# Replacements in a minibinder against a DUF190 protein

The target is a DUF190 domain-containing protein from Candidatus Altarchaeales.

Target sequence: MEINSKETGTLIAFKLKKEVKSTERTRFFRKLYGCTDKSYYGKYTYKRKGILDDISHRVLIRAVIIVREEDAKELIDFLSDKAEVYVRKVILEEEDNAISEQKE

Starting binder: SESEEAIREQNKIMKEVIMERLKLYERVVQGGEESEELKEELEFLMQMGEPSPEALKAARKRVMRYARQLDEQQ

Predicted structure:
């Protein structure tokens, strides 16, 4: 393996604001992660894309996500409407380096 | 550049958020359903793959490596 600088990414953690109600919380997470819908009495399954489907990312646990630095603003802007957002630059673990090389 | 104290406070809060999410994950693995938040956590985990003690152990290991980096920042 060549000697290279360690890859970095943006670690984002968020916590929904206290005034966000249950139905709004459900919609928020579905917009973020996407969801699976069923139609015609469950005969067909349809996946709806979330915002994260259009950016290179790794979900570590719910509400804790790593993205590329150039993608962080878009995600932070979406999250900030309903959440308190905490952001730090991190050195990527080797298994997460793929986010730097993903195309849309 | 943030002050050193501001960075430490942000890192502390970020770690607290991480630990709270891990507790929810763990409670779901144990079969908890006592709150709306746990039901939402279960729904999320089922979309990502069925929750299990093994999946939780792996997720905890990954996120804690990043949380440890926060302790090492100025």

All structures and binding effects here are predictions drawn from modelled interfaces, not measurements.

## Variant 1: E41K, F44M, L70W

Together, E41K, F44M and L70W are predicted to be strongly deleterious. Binder E41 packs against target R62 and forms a salt bridge with it; lysine loses both interactions and only grazes target R25. Methionine at 44 also turns to target R25, giving up the phenylalanine's packing on target Y33 and R62. Tryptophan at 70 adds contacts with target L11 and V90, which apparently cannot offset these losses.

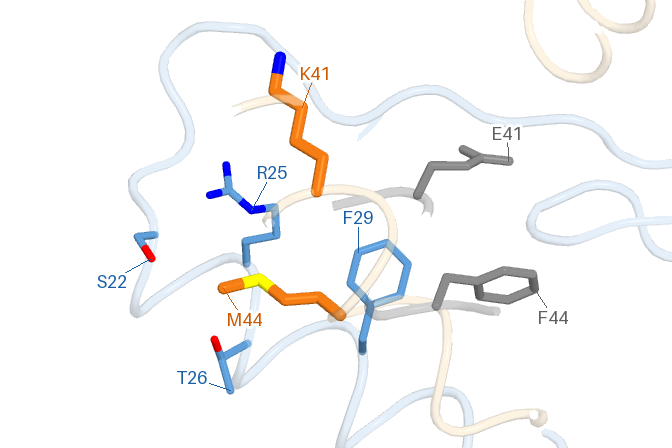
F44M and E41K near target R25 and F29, with the old binder laid onto the new pose (old side chains gray, new ones orange, target residues blue). Each close-up shows one of several predicted models, with close polar atoms joined by dashes; the text counts only contacts that most of the models share.

## Variant 2: M14S, R21M, F44Y

The variant with M14S, R21M and F44Y scores far below the start. Binder M14 spans target strand residues L11, Y86 and R88, while the small, polar serine reaches only the last. Methionine at 21 stays against target I61 and R62, and tyrosine at 44 trades target R62 for V59 and a hydrogen bond to H57. Lost hydrophobic cover at 14 is a plausible cause, though it is not isolated.

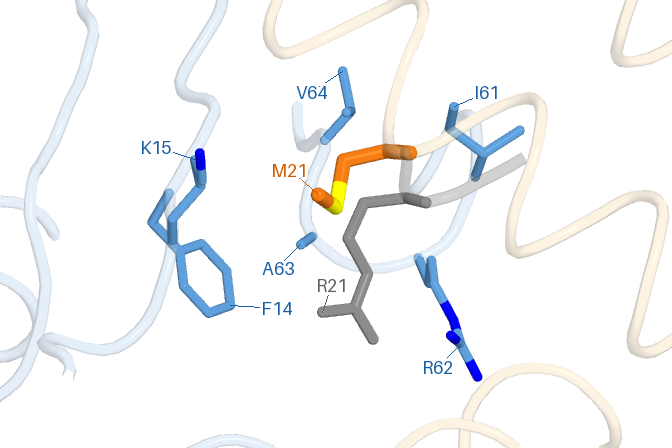
R21M beside target K15, I61, R62 and V64.

## Variant 3: R65N, Y66F

R65N with Y66F is predicted to be neutral and is not carried forward. Asparagine at 65 exchanges a salt bridge to target E93 for a hydrogen bond. Phenylalanine, lacking tyrosine's hydroxyl, loses hydrogen bonds to target D96 and the E93 backbone but still rests on target L60, I66 and V90. The ring may therefore matter more than the hydroxyl.

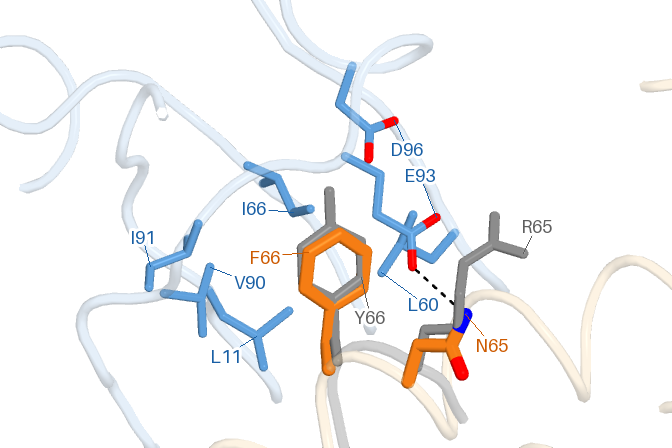
Y66F and R65N with target L60, I66, V90, E93 and D96.

## Variant 4: E40D, E41M, E72A

For E40D, E41M and E72A, the predicted effect is negative. Aspartate at 40 keeps the salt bridge to target R25 and adds one to R62. Methionine at 41 packs on target R62 without pairing with its charge, and binder position 72 has no lasting contact either way. These contacts do not readily explain the decline.

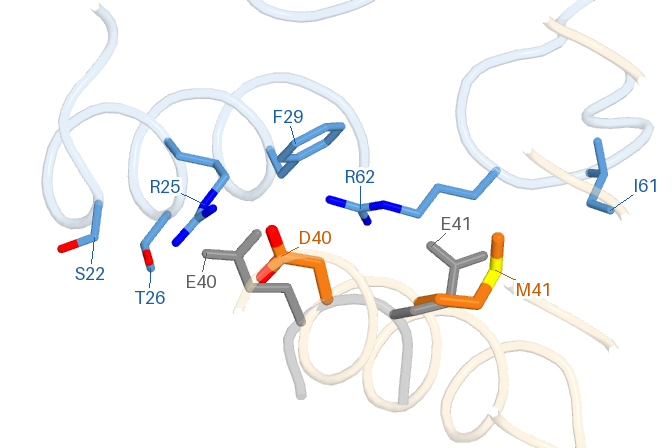
E40D and E41M near target R25 and R62.

## Variant 5: R21Q, E36D

R21Q and E36D are together predicted to be beneficial, and this variant becomes the running best. Binder R21 places a positive charge beside target R62; glutamine removes that likely repulsion while preserving the packing on target I61, R62 and A63. At 36, a glancing contact becomes a hydrogen bond to target S22, and binder E40 gains a salt bridge to target R62. Either replacement could be responsible.

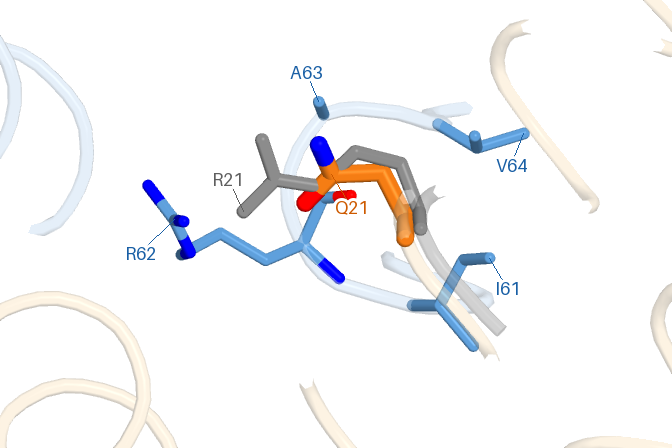
R21Q against target I61, R62, A63 and V64.

## Variant 6: E41S, V63I

Adding E41S and V63I gives a variant that scores far below the running best. Serine at 41 scarcely reaches target R62, losing both packing and salt bridge, and binder D36 loses its bond to target S22. Isoleucine at 63 retains target L60 and I61 and adds V64. As in variant 1, withdrawal from target R62 is a likely cost, although the extra bulk at 63 may contribute.

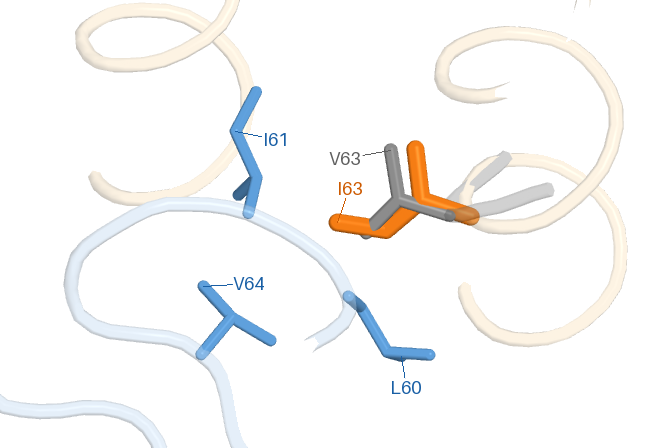
V63I beside target L60, I61 and V64.

## Variant 7: E2D, Y66R

The predicted effect of E2D with Y66R is strongly negative. The variant cannot be placed reliably on the target, so its contacts are unknown. In the running best, binder E2 pairs with target R88, and binder Y66 lies on target L60, I66, V90 and L92. A charged arginine probably suits that hydrophobic patch poorly.

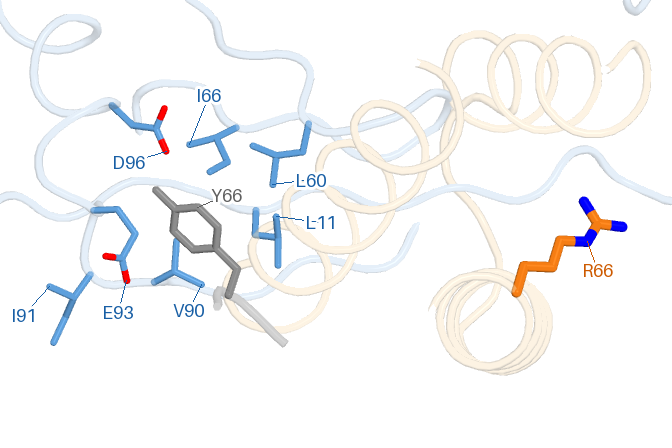
Y66R near target L60, I66 and V90, with the variant laid onto the earlier design's pose.

## Variant 8: E37D, E41M

With E37D and E41M, the design scores level with the running best, which stays unchanged. Aspartate at 37 turns a marginal contact into a salt bridge with target R25. Methionine at 41 gives up the salt bridge to target R62 but still packs there, and binder Q21 gains a hydrogen bond to that arginine. Packing may thus matter more than charge at 41, unless the new bonds mask a loss.

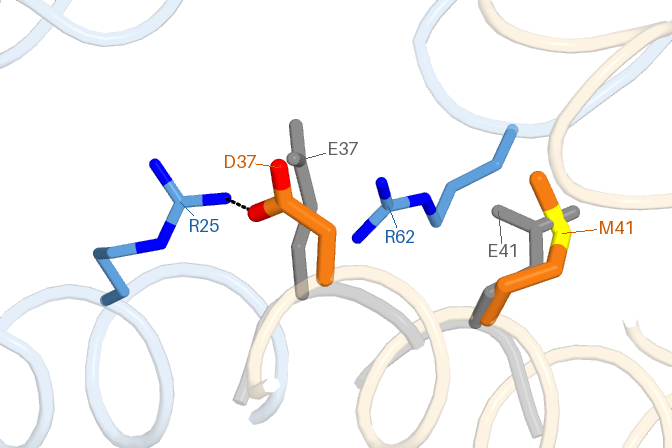
E41M and E37D with target R25 and R62.

## Variant 9: L22F, E40Y

L22F plus E40Y is predicted to be highly deleterious. Phenylalanine at 22 touches target I61, as leucine does. Tyrosine at 40 finds no stable partner, whereas glutamate bridges target R25 and R62, and binder D36 again lets go of target S22. The contacts point toward position 40 without clearing L22F.

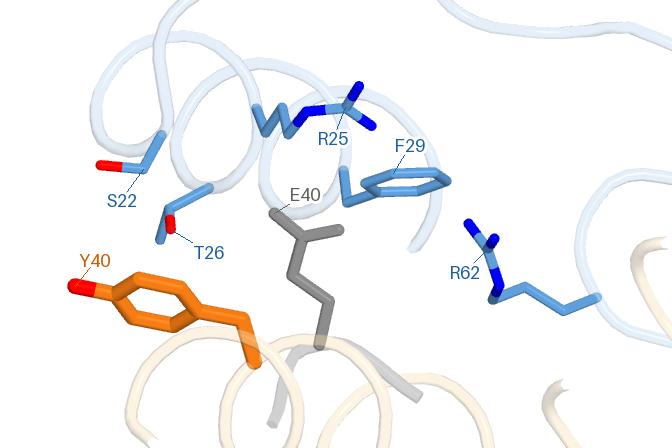
E40Y near target S22, R25 and R62.

## Variant 10: I7M, E40Y, Q69D

Combining I7M, E40Y and Q69D has a large negative predicted effect. Methionine at 7 remains on target R88, but tyrosine at 40 again forfeits the salt bridges and only brushes target T26. Aspartate at 69 loses glutamine's hydrogen bond to the target I91 backbone and brings a negative charge near target E93. Both of these changes could hurt.

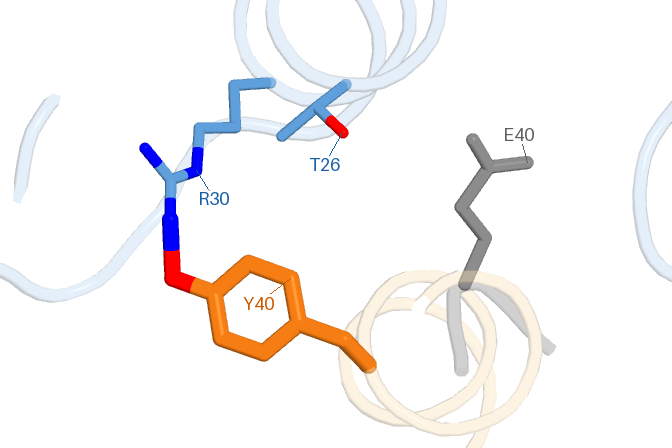
E40Y near target T26 and R30, with the old binder laid onto the new pose.

## Variant 11: M14I, V17I, E41M

The variant carrying M14I, V17I and E41M scores above the running best and takes its place. In the binder's first helix, isoleucine at 14 keeps target A13 and Y86 while releasing L11 and R88. Isoleucine at 17, one carbon larger than valine, extends its packing along the target strand to F14 and K15. Methionine at 41 stays on target R62. Since earlier variants with E41M show no gain, a better fit of the isoleucines is a reasonable, unproven explanation.

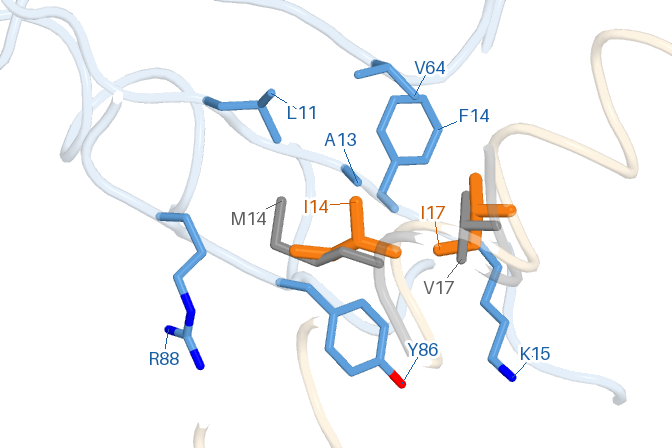
V17I and M14I against target A13, F14, K15 and Y86.

## Variant 12: E40K, R62K

The binder replacements E40K and R62K are predicted to be neutral and are not kept. Lysine at binder position 62 preserves the salt bridges to target E95 and D96. Lysine at 40 loses its predecessor's salt bridges but hydrogen-bonds to target S22 and packs on T26. An acid therefore seems dispensable at 40, and tyrosine's trouble may be its bulk or its lack of substitute contacts.

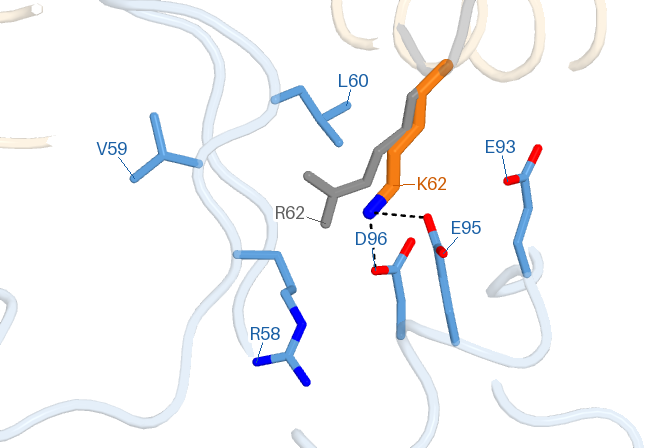
Binder R62K with target R58, L60, E95 and D96.

## Variant 13: E2W, A6E, E43W

The predicted effect of E2W, A6E and E43W is negligible, so the running best stands. Binder positions 2 and 6 lose only faint contact with target R88. Tryptophan at 43 swaps a salt bridge with target R30 for packing on R30 and C35, while binder E40 shifts its bridge from target R25 to R30. These exchanges appear to balance.

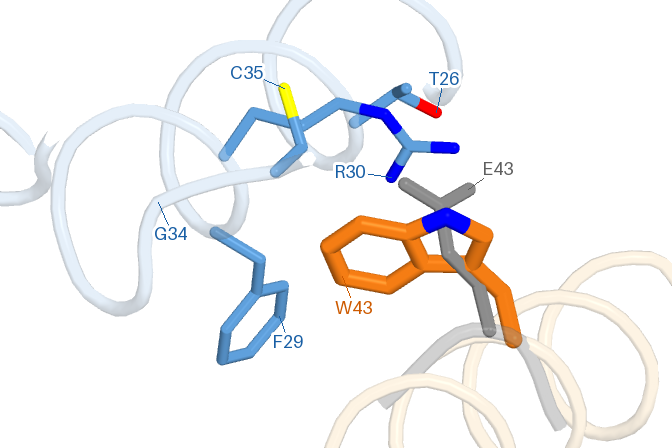
E43W beside target R30 and C35.

## Variant 14: E2D, Y25M, E40K

A variant with E2D, Y25M and E40K scores about even with the running best and is set aside. Aspartate at 2 makes no lasting contact, and methionine at 25 maintains tyrosine's packing on target I61. Lysine at 40 again bonds to target S22, despite the nearby positive charge of target R25. Tolerance of E2D here strengthens the case against Y66R in variant 7.

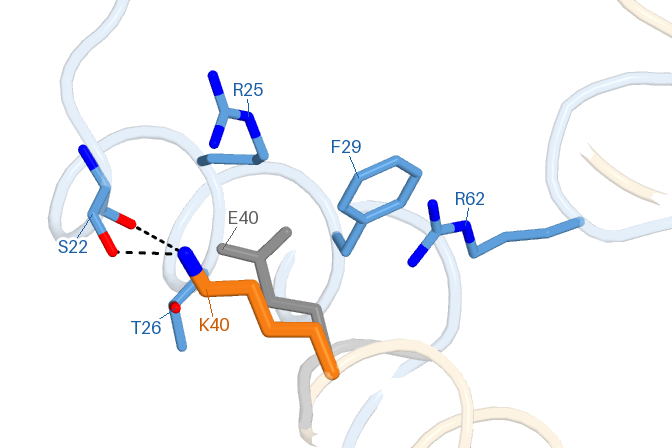
E40K near target S22, R25 and T26.

## Variant 15: E2K, A6F, E43F

E2K, A6F and E43F are jointly predicted to be neutral, and none is retained. The new side chains at 2 and 6 do not settle on the target. Phenylalanine at 43, like tryptophan, packs on target R30 and C35, suggesting that an aromatic ring can stand in for the salt bridge without bettering it.

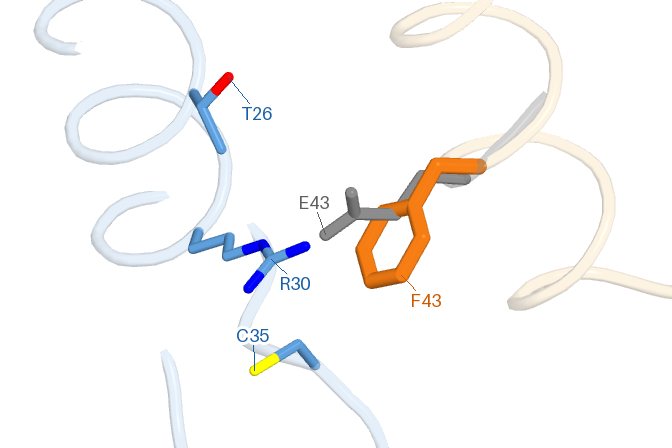
E43F with target T26, R30 and C35.

## Variant 16: I17L, I18E, R65H

With I17L, I18E and R65H, the predicted effect is sharply negative. No dependable pose emerges, so only the old contacts offer clues. Leucine may disturb the fit of binder I17 on the target strands, glutamate at 18 puts a charge near the hydrophobic target I61 and V64, and histidine at 65 probably loses the salt bridge to target E93. Variant 3 tolerates losing that bridge, making the first-helix replacements likelier causes.

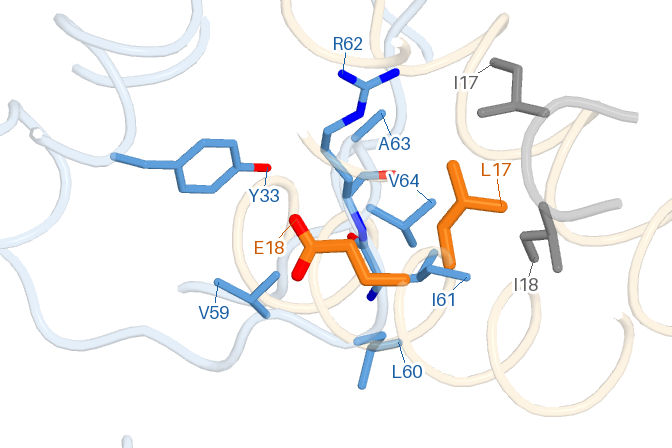
I17L and I18E near target I61 and V64, with the variant laid onto the earlier design's pose.

## Variant 17: E4A, Y25M, Q47E

E4A, Y25M and Q47E have a neutral predicted effect, leaving the running best in place. Binder position 4 stays off the interface, and methionine at 25 this time loses target I61. Glutamate at 47 trades a hydrogen bond to the target G34 backbone for bonds to target T36, seemingly an even exchange.

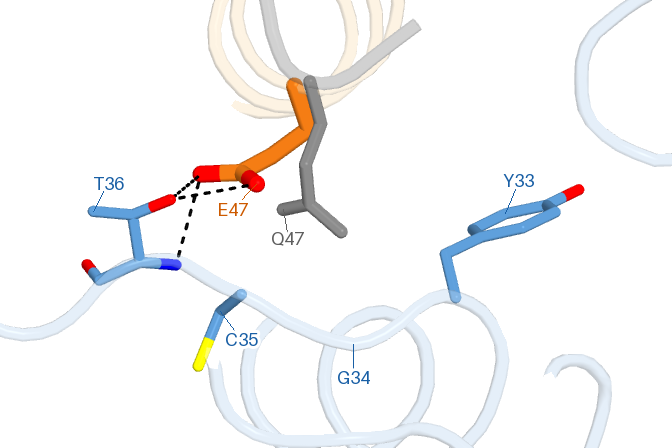
Q47E beside target G34, C35 and T36.

## The overall best design

Variant 11 is the overall best. It carries M14I, V17I, R21Q, E36D and E41M, scores above the start and has a confidently predicted interface.

Final sequence: SESEEAIREQNKIIKEIIMEQLKLYERVVQGGEESDELKEMLEFLMQMGEPSPEALKAARKRVMRYARQLDEQQ

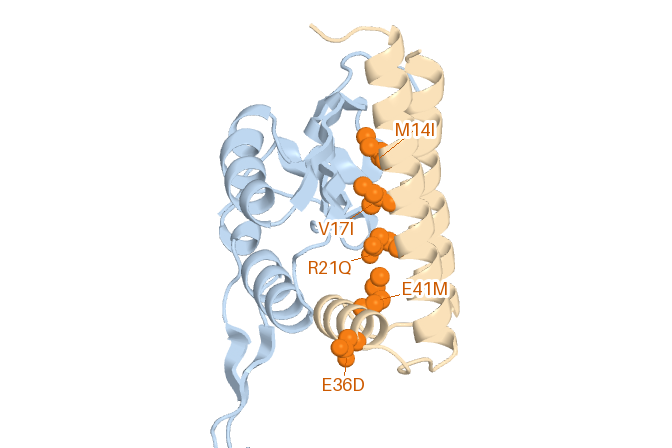
The whole final complex, with the target pale blue, the binder pale orange and side chains that differ from the start as orange spheres.

## What this target wants from a binder

Because the replacements come in groups, these preferences are inferences. In the binder's first helix, the predictions favor hydrophobic side chains at 14 and 17, with the isoleucine pair faring best against target A13 and Y86. They also favor neutral glutamine at 21 beside target R62.

In the second helix, they favor aspartate at 36 bonding to target S22, and side chains that pack on target R62: methionine or glutamate at 41 and phenylalanine at 44. Position 40 accepts a long polar residue of either charge.

In the third helix, they favor an aromatic ring at 66 over target L60, I66 and V90. Arginine or lysine at binder position 62 pairs with target E95 and D96, and glutamine at 69 holds the target I91 backbone. Elsewhere, binder positions 2, 4, 6, 25, 43 and 47 appear permissive.

The predictions argue against serine at 14, serine or lysine at 41, tyrosine at 40, charges facing hydrophobic surface at 18 or 66, and an acid at 69 beside target E93.